# Side chains at the interface between a minibinder and XerC

The target was the core-binding (CB) domain of the tyrosine recombinase XerC from Bradyrhizobium diazoefficiens.

Target sequence: PSIAQEMTRWLSHLGAERRLSPKTLEAYGRDLRQCLDFLCNHWGERVTLKRFAALEATDVRAFMAMRRADDIAGRSLMRALAGLRSFGRFLE

Starting minibinder sequence: SRSPSFRGFVRRINEEEADVFASTPDVDVELIHDPAYRRAARVVKRAQRDGSMSEAEIAEAAAEILDQ

Modelled complex:
């Protein structure tokens, strides 16, 4: 399945199984899309599930730096990282 | 073909989260729905309040909790 299909499954799971609010689901989806857009530009290539699974620590640091440069509050950064972790755990 | 493994992905996120935890004095857990993340935040807040652990010790403890 594509990364977009897995995102849909993940958010549906969080809403149905974990009962996360629509506001939280929207925020997690937005954070992940922003991360994927960043990675596409950062790597200069399409982000497949295989490529995304190969994310390195330096990639995460670059994403965090991008989020801070866009004047995103520290709480928003922590939410974005928690969302990435949640998505990664779902894909395990 | 096989699905890619995300175990390493989660570990890398955990490592970066642990560093942010250690350097962020007021983590707001309301916006975080992962139980491991809430446990890590409690340990970090206690250690920061008590002054009982260095920043490096806090990062190590958070990483261990998040890796569960």

All structures and binding effects described here were computed by a prediction model, and none was measured at the bench.

## The central loop and the C-terminal helix

The first trial, R7N+H33T, changed a first-helix arginine that only grazed target E92 and a loop histidine that rested against target L20 and T24. The variant was predicted to bind more weakly than the starting design, and it could not be placed reliably on the target. Threonine may have been too short to cover the histidine's patch, though either swap could have been responsible.

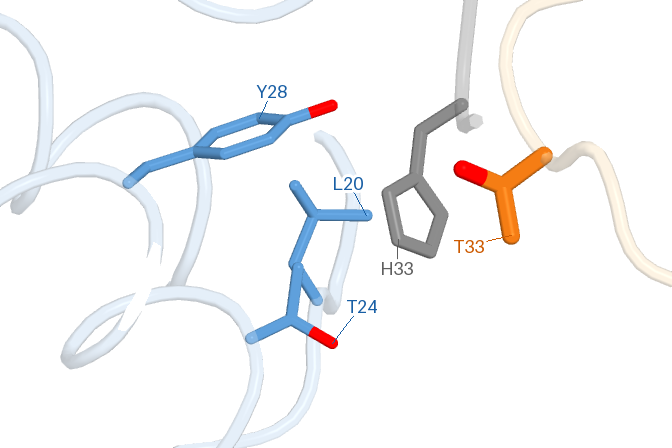
H33T near target L20, T24 and Y28, overlaid on the earlier pose, with the old side chain gray, the new one orange and target residues blue. The close-ups each come from a single predicted structure, whose polar contacts are dashed; the description keeps to bonds found in a majority of the models.

L66D altered the third helix, where leucine lay against target R85 and hydrogen-bonded to it through the binder's backbone. The swap was predicted to impair binding and left the binding mode uncertain. An acid near an arginine can form a salt bridge, but aspartate is short and a poor helix former, and it may have unsettled this end of the binder.

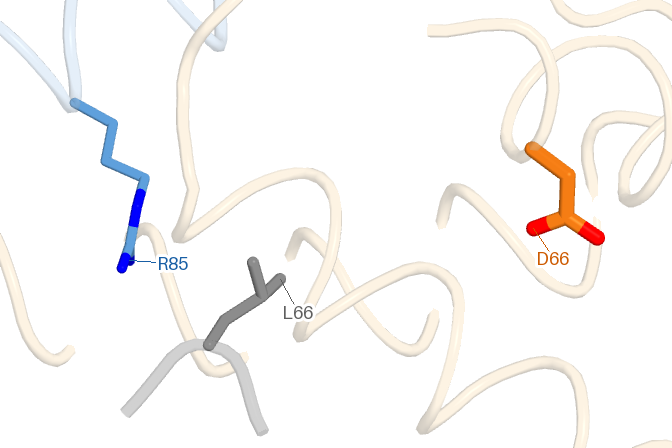
L66D beside target R85, superimposed on the earlier pose.

H33S changed only the loop histidine that met target L20 and T24. This variant was predicted to bind more weakly, again with no dependable placement. Since serine did this unaided, the imidazole ring probably supplied packing that a small hydroxyl side chain could not, a reading that also fitted the threonine variant.

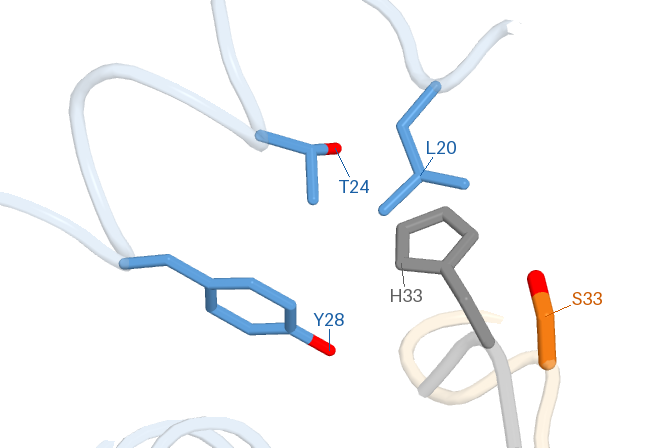
H33S with target L20, T24 and Y28.

## The hydrophobic patch around target F52

F6P replaced a phenylalanine near the start of the first helix, nestled among target L49, F52, A53, L91 and E92. It was predicted to diminish binding, so the starting design remained the running best. No trustworthy complex emerged, but proline offers much less hydrophobic surface and lacks a backbone NH, so it could have both vacated the patch and distorted the helix.

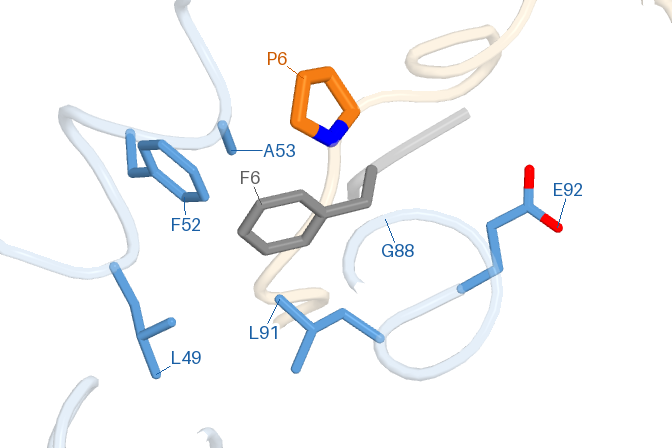
F6P, overlaid on the earlier pose, among target L49, F52, A53, L91 and E92.

F6W+I32F enlarged that same phenylalanine along with a loop isoleucine that touched target A82. The pair was predicted to boost binding greatly and became the running best. W6 retained the phenylalanine's partners and added target F87 and G88, while F32 spanned target M78 and A82. Nearby, binder F9 picked up target A53, and binder P4 let go of target L49 and K50. The larger side chains plausibly buried more nonpolar surface at both sites, although their separate shares were unknown.

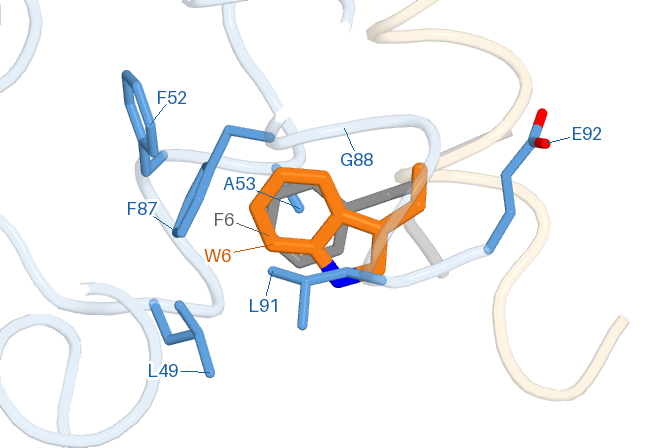
F6W surrounded by target L49, F52, A53, F87, G88, L91 and E92.

## The first helix against target R61, M78 and L81

E16W+H33I exchanged two polar residues for hydrophobic ones. Binder E16 lay along target V60, R61 and M64 and formed a salt bridge with R61. Binder H33 touched target L20 and T24, and in the running best it also hydrogen-bonded to T24. The variant was predicted to bind far more weakly, and its position on the target was unresolved. Tryptophan cannot supply the charge, nor isoleucine the side-chain hydrogen bond, so either loss may have mattered.

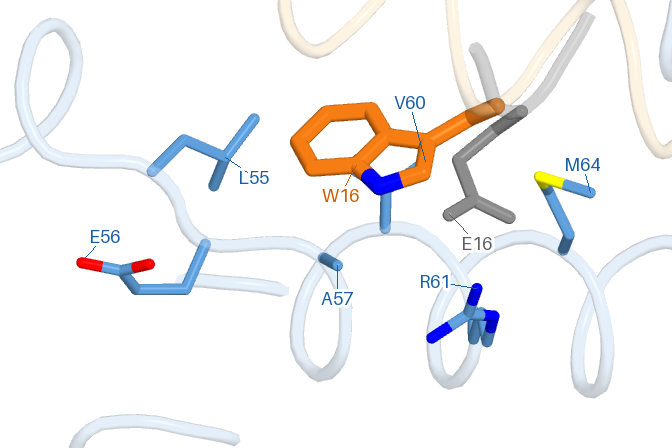
E16W near target A57, V60, R61 and M64.

In N14D+V20I, the original asparagine hydrogen-bonded to target R85 and the valine leaned on target M78. Together the swaps were predicted to impair binding. D14 made a salt bridge with R85, as did binder E17, and I20 still reached M78. However, the binder shifted, and its F21, V27 and F32 all came away from that methionine. The new charge pairs apparently did not repay the loss of this hydrophobic cluster, whichever swap caused the movement.

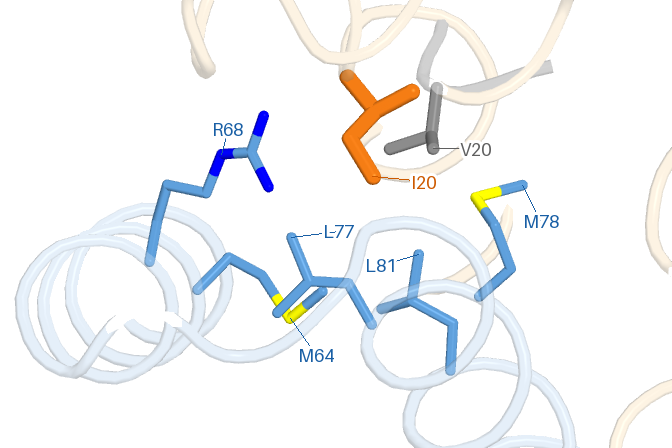
V20I with target M64, R68, L77, M78 and L81.

E16D removed one methylene from the glutamate that contacted target V60, R61 and M64. This was predicted to diminish binding sharply. D16 kept the salt bridge and still touched V60 and M64, but no longer packed against R61. Elsewhere, binder L31 lost target R75, while binder V20 gained target L77 and L81. Glutamate's length may have let it lie along the arginine while pairing with its charge, though these modest changes did not fully explain so large an effect.

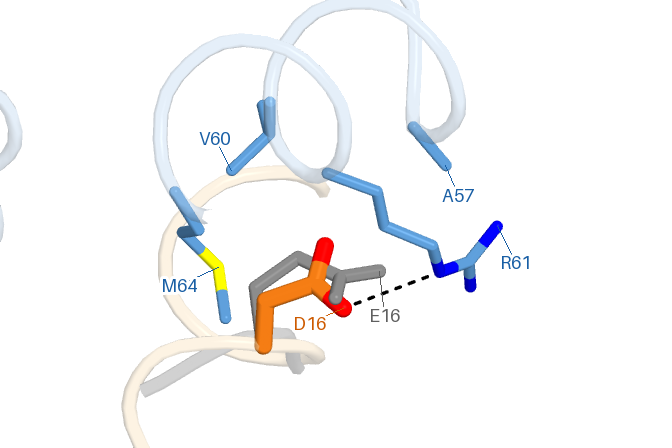
E16D facing target A57, V60, R61 and M64.

E17L changed the neighboring glutamate, which in the running best sat against target M78 and L81 without a salt bridge. The variant was predicted to bind more tightly, and L17 was carried forward. Leucine touched the same residues, while binder Y37 lost its contact with target R85. The likely benefit was a better chemical match: holding a carboxylate against nonpolar side chains costs it favorable hydration, whereas leucine is readily buried.

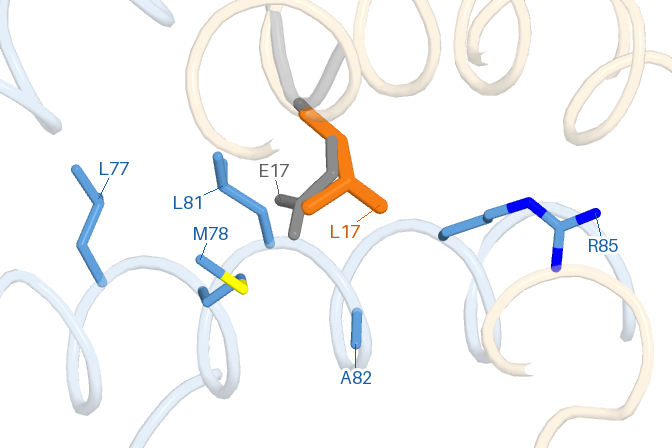
E17L among target L77, M78, L81, A82 and R85.

## The surface between target L55 and G88

I13R+F32Q put polar side chains at two hydrophobic positions. Binder I13 was seated among target V60, L81, L84 and R85, and F32 now lay against target M78 and R79. The combination was predicted to impair binding severely, with no reliable docking arrangement. Arginine would have brought a positive charge into a greasy site beside R85, and glutamine would have removed the ring covering M78. Either could have accounted for the result.

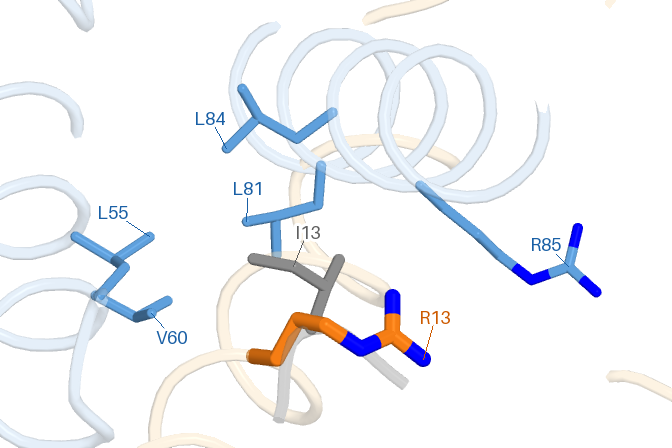
I13R, placed on the earlier pose, with target L55, V60, L81, L84 and R85.

Next came R12K+L66Y. Binder R12, on the first helix, hydrogen-bonded to the backbone of target A53 and L55 and rested on L55 and E56, while the backbone of L66 bonded to target R85. The variant was predicted to bind much more weakly. K12 preserved the L55 and E56 interactions but lost the bond to A53, and Y66 merely brushed R85. Arginine's broad guanidinium can bridge backbone carbonyls more readily than lysine's amine, which may have mattered, but so might the lost bond at position 66.

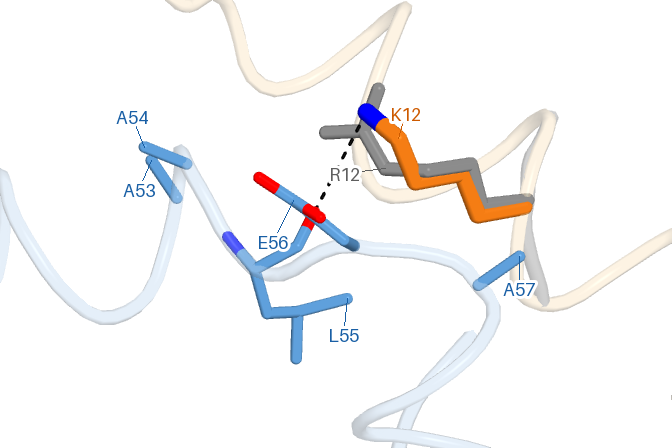
R12K alongside target A53, A54, L55, E56 and A57.

W6R replaced the tryptophan lodged among target L49, F52, A53, F87, L91 and E92. The swap was predicted to diminish binding greatly. R6 held on only to E92, and farther along the helix binder F9, R12 and I13 lost packing with target A53, L55 and L81, respectively. Taken with the proline result, this suggested that the patch needed a broad hydrophobic side chain, which also helped seat the rest of the helix.

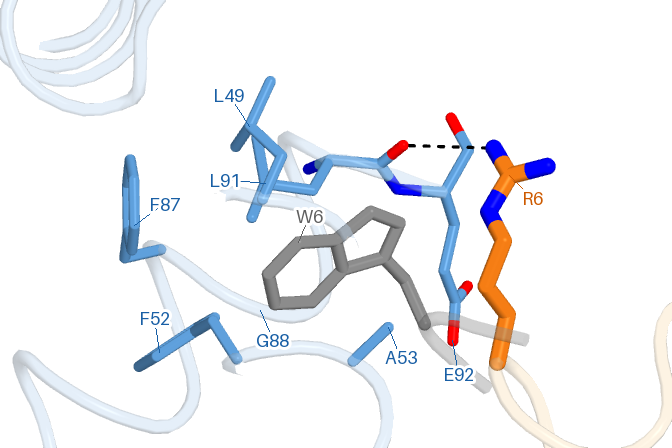
W6R amid target L49, F52, A53, F87, L91 and E92.

One turn along, V10H changed a valine that fitted against target G88 and R89. This design was predicted to bind far more weakly. H10 touched R89 but not G88, binder W6 lost target L49 and F87, and binder I13 lost target V60. A glycine lets a neighboring helix come very close, and the bulkier, more polar histidine probably spoiled that approach.

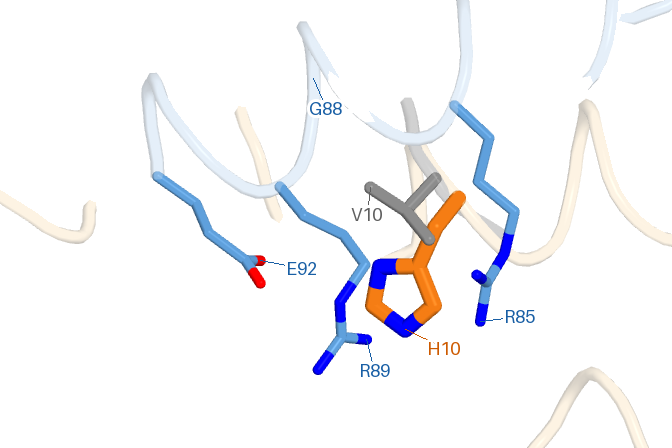
V10H opposite target R85, G88, R89 and E92.

I13L moved the branch point of the side chain that contacted target V60, L81, L84 and R85. It was predicted to impair binding. L13 kept the other partners but missed L81, while binder W6 lost target F87 and binder F9 lost target L84. Because the two isomers are similarly hydrophobic, the site seemed to be selecting for shape.

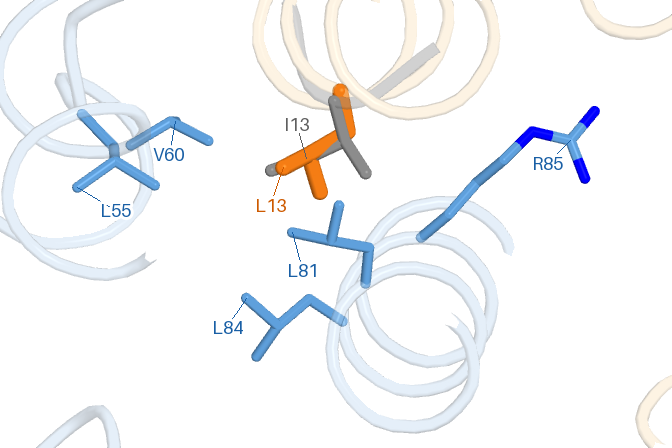
I13L with target L55, V60, L81, L84 and R85.

## The helix face bearing target M78, A82 and R85

Y37E placed an acid on the binder's second helix, where tyrosine had lain against target M78 and A82. It was predicted to improve binding greatly and joined the running best. E37 gave up M78, kept A82, and both packed and formed a salt bridge with R85. In the loop, binder D34 gained a salt bridge with target R89, and binder D28 came against target R75. Glutamate probably complemented this arginine-rich face, while other binder residues continued to cover the methionine.

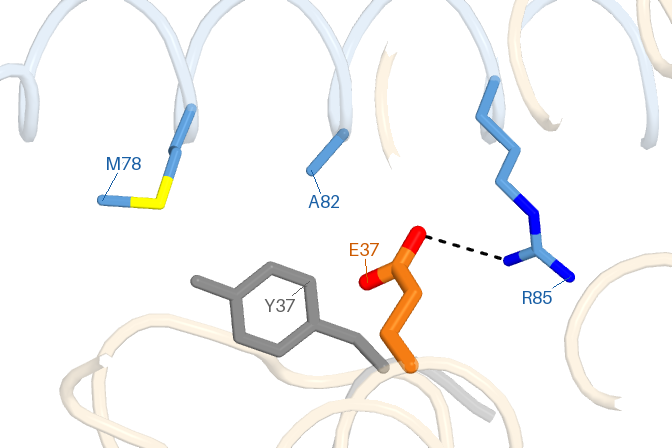
Y37E next to target M78, A82 and R85.

F32I+L66Q restored the starting isoleucine where phenylalanine covered target M78 and A82, and replaced the leucine whose backbone bonded to target R85. The variant was predicted to bind far more weakly and was not kept. Its placement was too uncertain for contacts to be read. A need for the ring at position 32 would have fitted the earlier trials, but every variant replacing L66 had also fared worse, so the cause remained ambiguous.

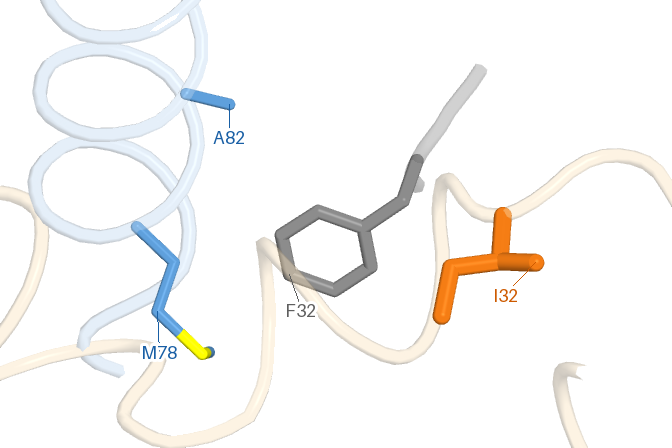
F32I beside target M78 and A82, superimposed on the earlier pose.

## The whole interface

The best design overall carried F6W+E17L+I32F+Y37E. It had a confidently modelled interface and was predicted to bind far more tightly than the starting design.

Final sequence: SRSPSWRGFVRRINEELADVFASTPDVDVELFHDPAERRAARVVKRAQRDGSMSEAEIAEAAAEILDQ

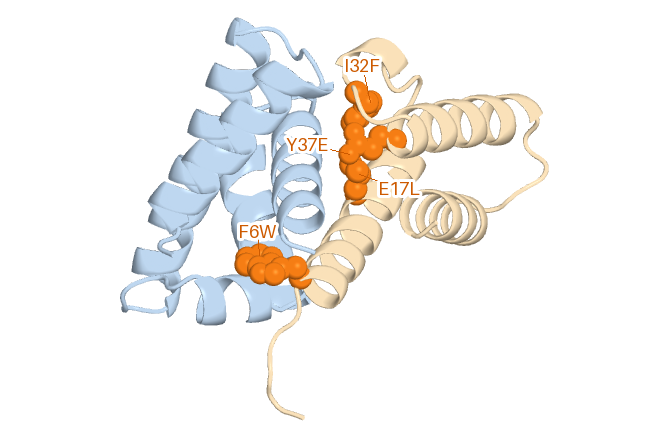
The final complex, with the target pale blue, the binder pale orange and the side chains that differ from the start as orange spheres.

The predictions favored a closely fitted hydrophobic stripe along the binder's first helix: a large aromatic at position 6 for the patch around target F52, a compact valine at 10 against target G88, isoleucine at 13, and leucine at 17 against target L81. Binder F9 belonged to this stripe but was never varied. Binder V20, F21, V27, L31 and F32 enclosed target M78, although the case for an aromatic at 32 rested only on paired swaps.

Around that core, the predictions favored polar side chains with enough reach: glutamate at 16 for target R61, glutamate at 37 for target R85, and histidine at 33 near target L20 and T24. They also favored keeping leucine at 66 and, less certainly, arginine at 12 for the target's backbone. They disfavored proline or arginine at 6, charged or bulky polar groups within the stripe, and shorter side chains at 16 and 33. An acid near a target arginine was not sufficient, since the variants with aspartate at 14, 16 or 66 were all predicted to bind more weakly. The favored glutamates both paired with an arginine and packed against it, with the hydrophobic core still in place.